The binder covers a mostly helical surface of the bacterial large ribosomal subunit protein uL6. A helix with exposed leucines runs through the site, with strands on one side and a second, glutamate-bearing helix nearby. All structures and binding outcomes here are computed, not measured.

Target sequence: MSRIGKQPIPIPSGVEVKIGNDVVEVKGPKGALTTPVCSVLSYEVTDGKVVITRLDETRQTRAQHGLRRTLLANCIEGVSKGFSKTLEVVGVGYKVAVKGDVVDLSVGYSHPVLIDLPAGISAKAEGNKLTISGVDKELVGEVAAQMRRVRKPEPYKGKGIKYDNEQIRRKAGKSGGKK

Starting binder: DDDAEEAAFRLMLRLYYRLQRIIQRAHNRGDESLYRRAAAAMDLLGEYGVDITEETFRELAARIRALIAEEDDPELRAFLRDMLEELREYVEEQ

In silico complex, binder last:
Amino acid sequence: MSRIGKQPIPIPSGVEVKIGNDVVEVKGPKGALTTPVCSVLSYEVTDGKVVITRLDETRQTRAQHGLRRTLLANCIEGVSKGFSKTLEVVGVGYKVAVKGDVVDLSVGYSHPVLIDLPAGISAKAEGNKLTISGVDKELVGEVAAQMRRVRKPEPYKGKGIKYDNEQIRRKAGKSGGKK
Amino acid sequence: DDDAEEAAFRLMLRLYYRLQRIIQRAHNRGDESLYRRAAAAMDLLGEYGVDITEETFRELAARIRALIAEEDDPELRAFLRDMLEELREYVEEQ
């Protein structure tokens, strides 16, 4: 946990980090984000990296160090590469489409489920895969979770909407889980 | 120990992200007062960090309730209520 806070944060090309009195501003090709300065930490940019150091060694400051480092690193990644989550729509007859800022899920209900994307989030459907993207890591995750909740994977054949790296617990299936 | 600290860190990070979203909107609108109040809530949460126990939660909860009572921004107020519930649930599961 405190190990995370000690690691310098690389600043990719095209990203500018400005450390102000009360705010750290992060600007890059995909947008601009901010995060507040923490009074028990010191911030500096050196050798193309952001270094955050603790002003004391209390347990609370060590926890703050890791948390604030993670927030700033995510701002930097968000404005440079962006964040994405890929979902897989599994099941015969299940499908996903994106029209503008609306995701259209056909996943076994008597009607399609239409979900409006919030500002700053885009989506792309390719085959049975749906990719949610944006600069705000938490919002990307929240929208992806919303999509998954429409039809969670079921335990027998794994039908539903899952994260592309999600392992689905099977109770009995084609891989031969019988004992 | 390390597993309990890791669980607390993940909870804190999740709450920080939600605050960060409010902070970002306040900054983008030039609402400096809301920015400062949301940043202060993040600082308050950080004072307790990974040390949330039944005893420290009672202290933190009282301070969060005081913030809720004075907060007039509906988005920040709703988050503060959600945060209080998530922290309570975390403590009860420990």

The binder is a 94-residue miniprotein. Its first helix lays Phe9, Met12, Leu13, Tyr16 and Tyr17 over the target's Leu67 and Leu71, then continues to the strand carrying target Thr34. Its second helix and the following loop reach target Pro36, Arg68 and Arg59. Each mutant is made from, and compared with, the best design so far, the incumbent.

## Mutant 1: Q24L+G46Q

Computed for Q24L+G46Q: much weaker binding to the target. Gln24, in the binder's first helix, hydrogen-bonds to both the backbone and side chain of target Thr34, whereas leucine can only rest against it. In the second helix, the new Gln46 reaches target Gln64 and Arg68, but binder His27 and Tyr35 lose their hold around the strands. Those losses plausibly outweigh the additions.

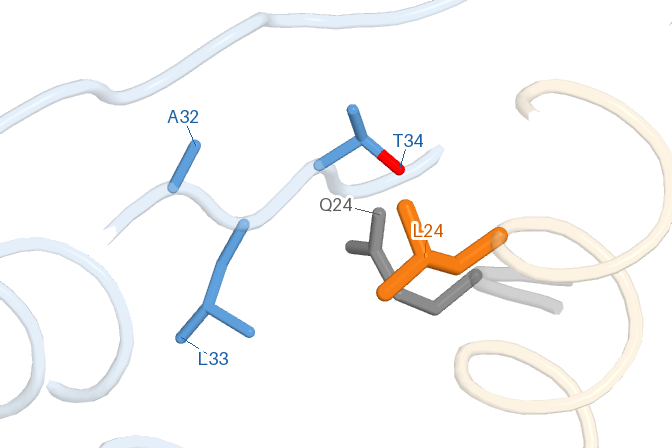
Q24L beside target Ala32, Leu33 and Thr34, with the old side chain gray, the new one orange and target residues blue. Dashes in these pictures mark polar contacts in a single prediction; only those that persist from model to model count as bonds in the text.

## Mutant 2: F9L+R21F

With F9L+R21F, predicted binding goes down a long way. The binder's Phe9 covers target Met1, Gly66 and Leu67, and the smaller leucine keeps only Met1. Further along the same helix, Phe21 still meets target Leu139 but cannot replace arginine's salt bridge to Glu142. Either loss could be responsible.

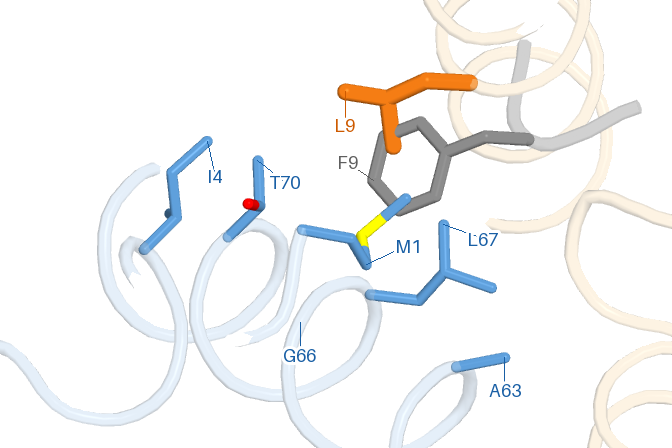
F9L among target residues including Met1, Gly66 and Leu67.

## Mutant 3: L13R+H27Q

For L13R+H27Q, the predicted outcome is a loss of affinity. Binder Leu13 sits on target Leu67 and Thr70. Arginine keeps only Leu67, and the neighbouring binder residues Met12 and Tyr16 each lose a leucine contact. Gln27 touches target Thr34 as histidine does, so my main suspect is the charge introduced into a greasy patch.

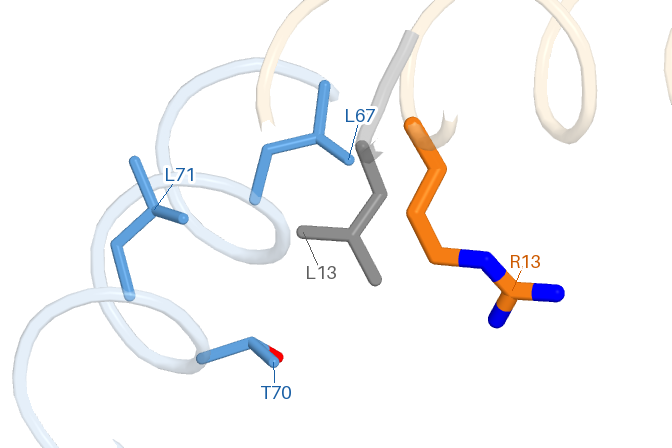
L13R facing target Leu67, Thr70 and Leu71.

## Mutant 4: L13A+R21M

Modelling places L13A+R21M far below the incumbent. Alanine at binder position 13 is too short to do more than graze target Leu67. Met21 gives up the salt bridge to target Glu142 and hardly reaches Leu139. Hydrophobic packing and a charge pair disappear together, so their costs cannot be separated.

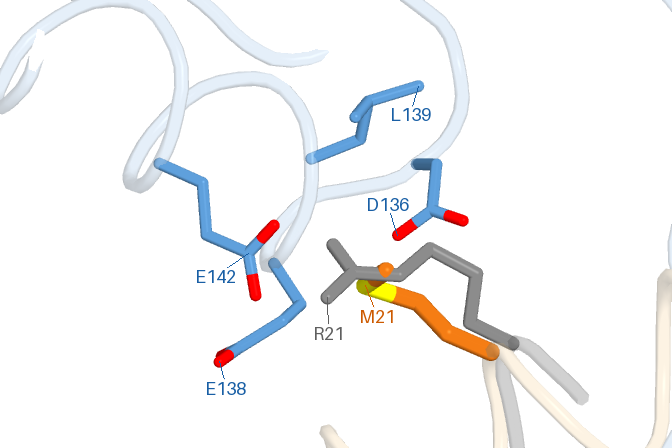
R21M near target Asp136, Glu138, Leu139 and Glu142.

## Mutant 5: Q24Y+D43K

The computed result for Q24Y+D43K is much weaker binding. Binder Tyr24 leans on target Thr34 without glutamine's hydrogen bonds. In the second helix, Asp43 pairs with target Arg68, while lysine, carrying the same charge as that arginine, finds no lasting partner. Losing both polar anchors probably explains the drop.

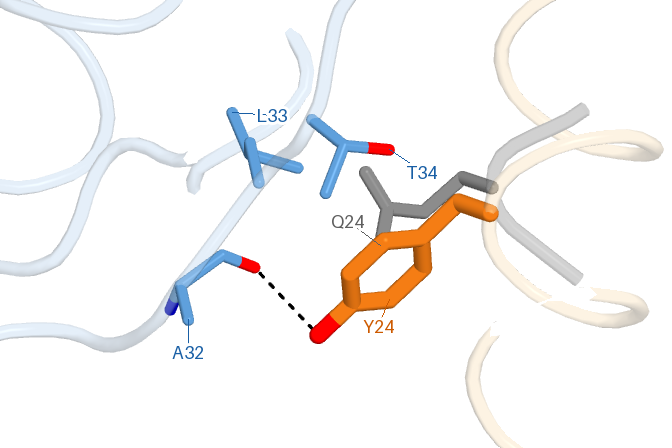
Q24Y alongside target Ala32, Leu33 and Thr34.

## Mutant 6: E6D+R14K

With E6D+R14K, predicted binding stays about where it is. Both replacements preserve charge at the fringe of the interface. Binder Glu6 only brushes target Met1 and aspartate makes no steady contact, while either residue at position 14 just skims target Glu138. The starting design remains the incumbent.

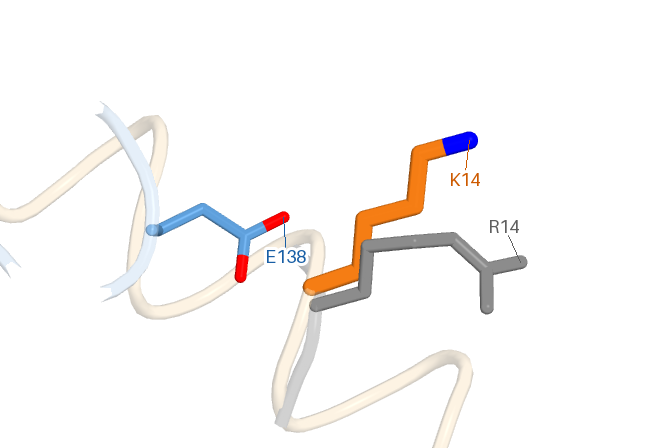
R14K next to target Glu138.

## Mutant 7: Y17M+V50M

The prediction for Y17M+V50M is a gain of affinity. Binder Tyr17 contacts target Leu71, Asn74 and Glu138, with a hydrogen bond to Asn74. Methionine instead lies against Lys137 and Glu138. In the binder's loop, Met50 meets target Ala63 just as valine does.

Flexible side chains may fit more comfortably here, but the contacts do not really explain the gain or show which replacement supplies it. Both carry forward in the new incumbent.

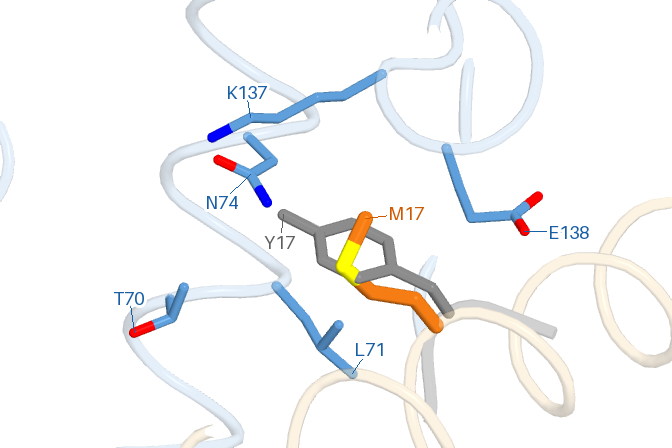
Y17M with target Leu71, Asn74, Lys137 and Glu138.

## Mutant 8: L13K+R21K

The calculation puts L13K+R21K far below the new incumbent. Binder Lys13 makes only glancing contact with target Leu67 and Thr70. Arg21, which in this incumbent pairs with target Glu138, becomes a lysine that pairs with Glu142 and touches Leu139. Since a salt bridge survives, lost leucine packing looks the likelier cause.

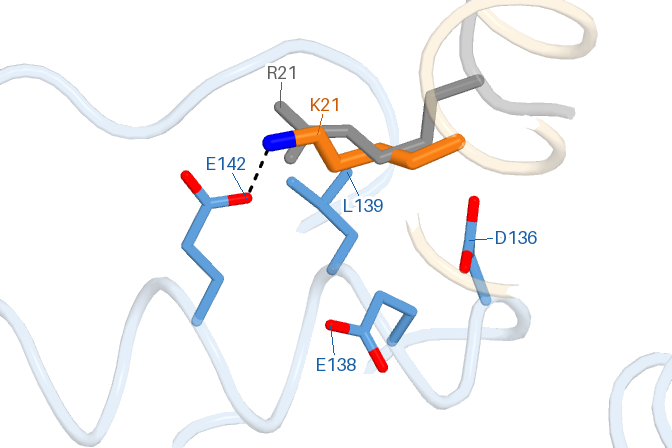
R21K near target Asp136, Glu138, Leu139 and Glu142.

## Mutant 9: Y16A+Q24V

Computed for Y16A+Q24V: weaker binding to the target. Binder Ala16 still touches target Leu67 and Leu71 but lacks tyrosine's hydrogen bond to Gln64. Val24 contacts target Thr34 without hydrogen-bonding to it, and binder Gln20 also loses its bond to that residue's backbone. Nonpolar contact alone seems a poor substitute.

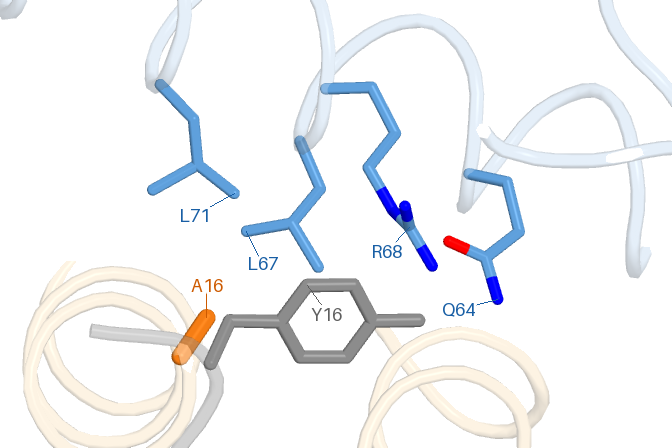
Y16A opposite target Gln64, Leu67, Arg68 and Leu71.

## Mutant 10: M17W+Q24Y

With M17W+Q24Y, modelled binding goes down. Binder Trp17 spreads across target Leu71, Asn74, Cys75 and Glu138 and hydrogen-bonds to Asp136, while Tyr24 again forfeits the bonds to target Thr34. A broader footprint need not mean a better interface, although any benefit from tryptophan could be hidden by the change at position 24.

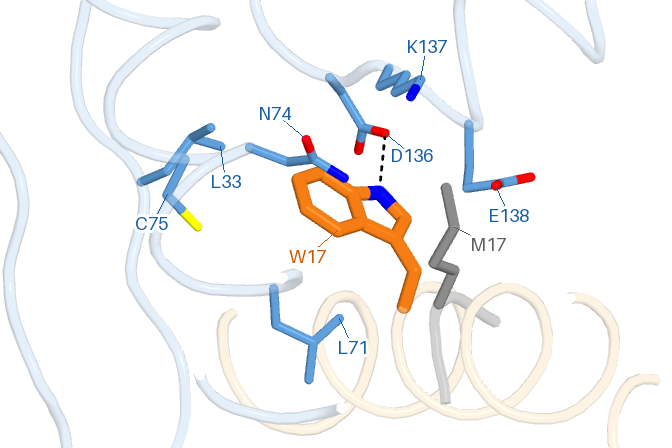
M17W among target residues including Leu71, Asn74, Cys75, Asp136 and Glu138.

## Mutant 11: R18K+M42R

For R18K+M42R, the predicted outcome is a large loss of affinity. Met42, in the binder's second helix, nestles against target Arg68 and Leu71. Arginine there shifts to Pro36 and brings a positive charge close to Arg68, whose salt bridge to binder Asp43 disappears. Lys18 merely settles closer to target Glu138, so repulsion is the natural reading.

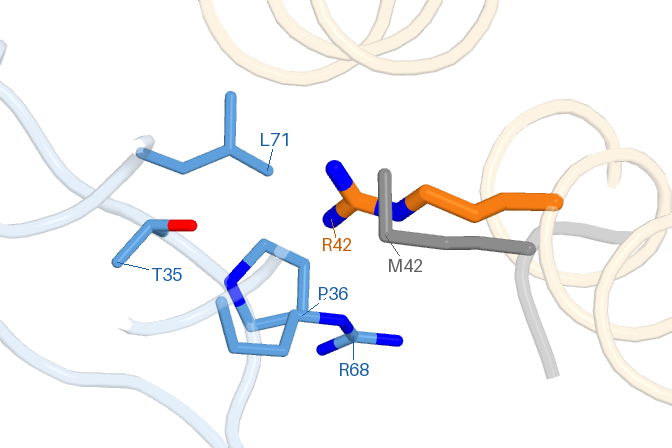
M42R beside target Thr35, Pro36, Arg68 and Leu71.

## Mutant 12: L13F+R21K

Modelling ranks L13F+R21K far below the incumbent. Binder Phe13 keeps target Leu67 and Thr70 and adds Leu71, while Lys21 again moves its salt bridge from target Glu138 to Glu142. The contacts offer no clear reason for such a fall. The ring may fit awkwardly, or lysine may be a poorer stand-in for arginine than it appears, which would also bear on mutant 8.

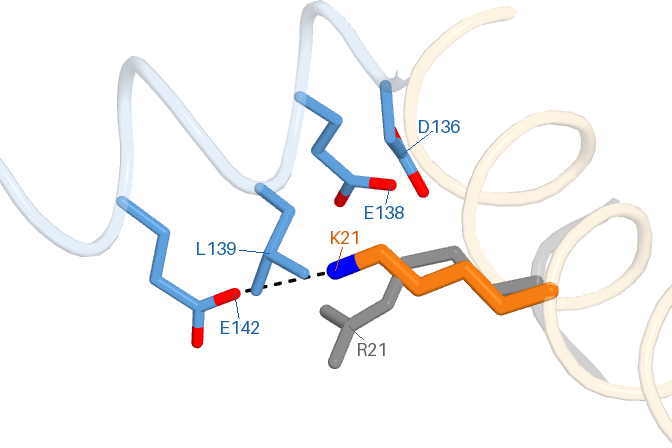
R21K with target Asp136, Glu138, Leu139 and Glu142.

## Mutant 13: H27L+G46V

H27L+G46V is computed to bind much more weakly. Binder Leu27 retains target Thr34 and adds Val23. Val46 presses on target Gln64, which glycine scarcely touches, and binder Leu13 loses target Leu67. As with glutamine in mutant 1, a side chain at position 46 accompanies losses elsewhere, suggesting that bulk here disturbs how the binder sits.

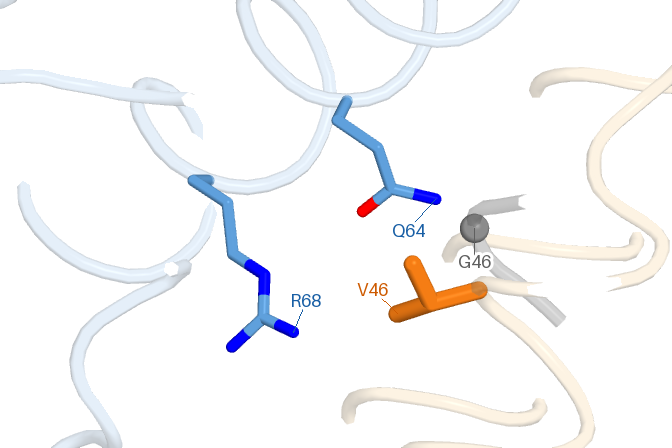
G46V near target Gln64 and Arg68.

## Mutant 14: L13Q+R36G

With L13Q+R36G, predicted binding drops sharply. Polar Gln13 hardly engages target Leu67 and Thr70, and binder Phe9 slips off target Gly66. Binder position 36 has no stable target contact before or after, but glycine could destabilize the second helix, so it may share the blame.

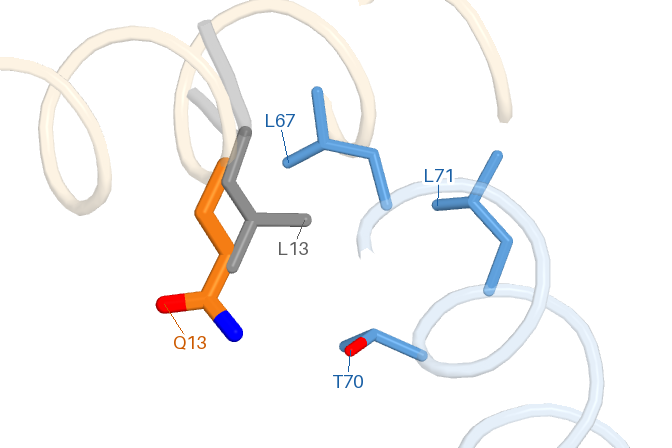
L13Q facing target Leu67, Thr70 and Leu71.

## Mutant 15: Q24T+H27F

The predicted outcome for Q24T+H27F is a gain of affinity. Unlike leucine, tyrosine or valine, threonine at binder position 24 preserves the contact with target Leu33 and the hydrogen bonds to Thr34. Phe27 extends from target Thr34 across Val23 and Glu25.

Binder Gln20 loses its bond to the target backbone, and binder Glu32 comes near the like-charged target Asp22. Wider strand coverage with position 24 still anchored apparently outweighs these costs, and both replacements are kept.

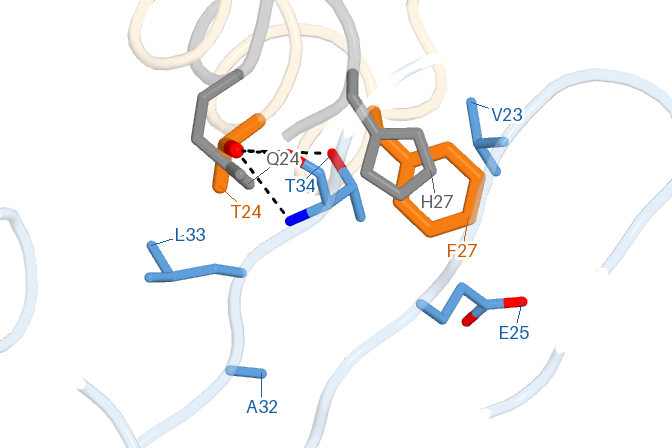
Q24T+H27F against target Val23, Glu25, Ala32, Leu33 and Thr34.

## The final design and what the target wants

The best design overall is Y17M+Q24T+H27F+V50M, predicted to bind far better than the start, with a confidently modelled interface.

Final sequence: DDDAEEAAFRLMLRLYMRLQRIITRAFNRGDESLYRRAAAAMDLLGEYGMDITEETFRELAARIRALIAEEDDPELRAFLRDMLEELREYVEEQ

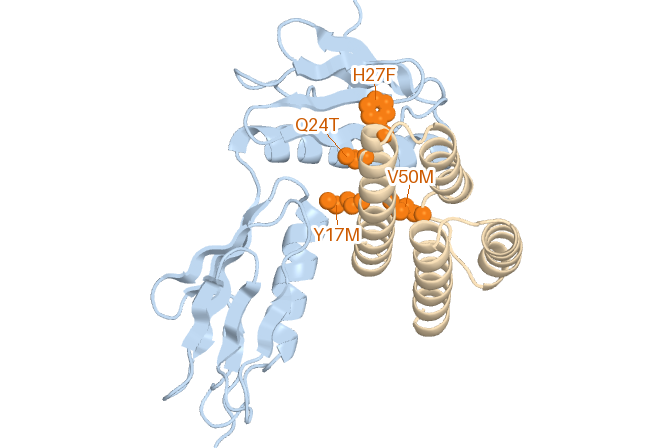
The whole final complex, with the target pale blue, the binder pale orange and the side chains that differ from the start as orange spheres.

Every mutant carries two replacements, so preferences at single positions are inferences. At the centre, the predictions favor hydrophobic cover for target Leu67 and Leu71, supplied by binder Phe9, Met12, Leu13 and Tyr16, the last also hydrogen-bonding to target Gln64. Leucine looks safest at position 13, since mutants with smaller, aromatic, polar or charged residues there all fare worse. Methionines at binder positions 17 and 50 are favored as a pair.

Along the strands, the predictions favor a residue at binder position 24 that hydrogen-bonds to target Thr34, as glutamine and threonine do, with Thr24 plus Phe27 the best combination tried. Around the edges they favor complementary charges: binder Arg21 against target Glu138 and Glu142, and binder Asp43 against target Arg68, with neutral Met42 alongside. They argue against positive charge near that target arginine, a hydrophobic or aromatic residue at binder position 24, and added bulk at binder Gly46.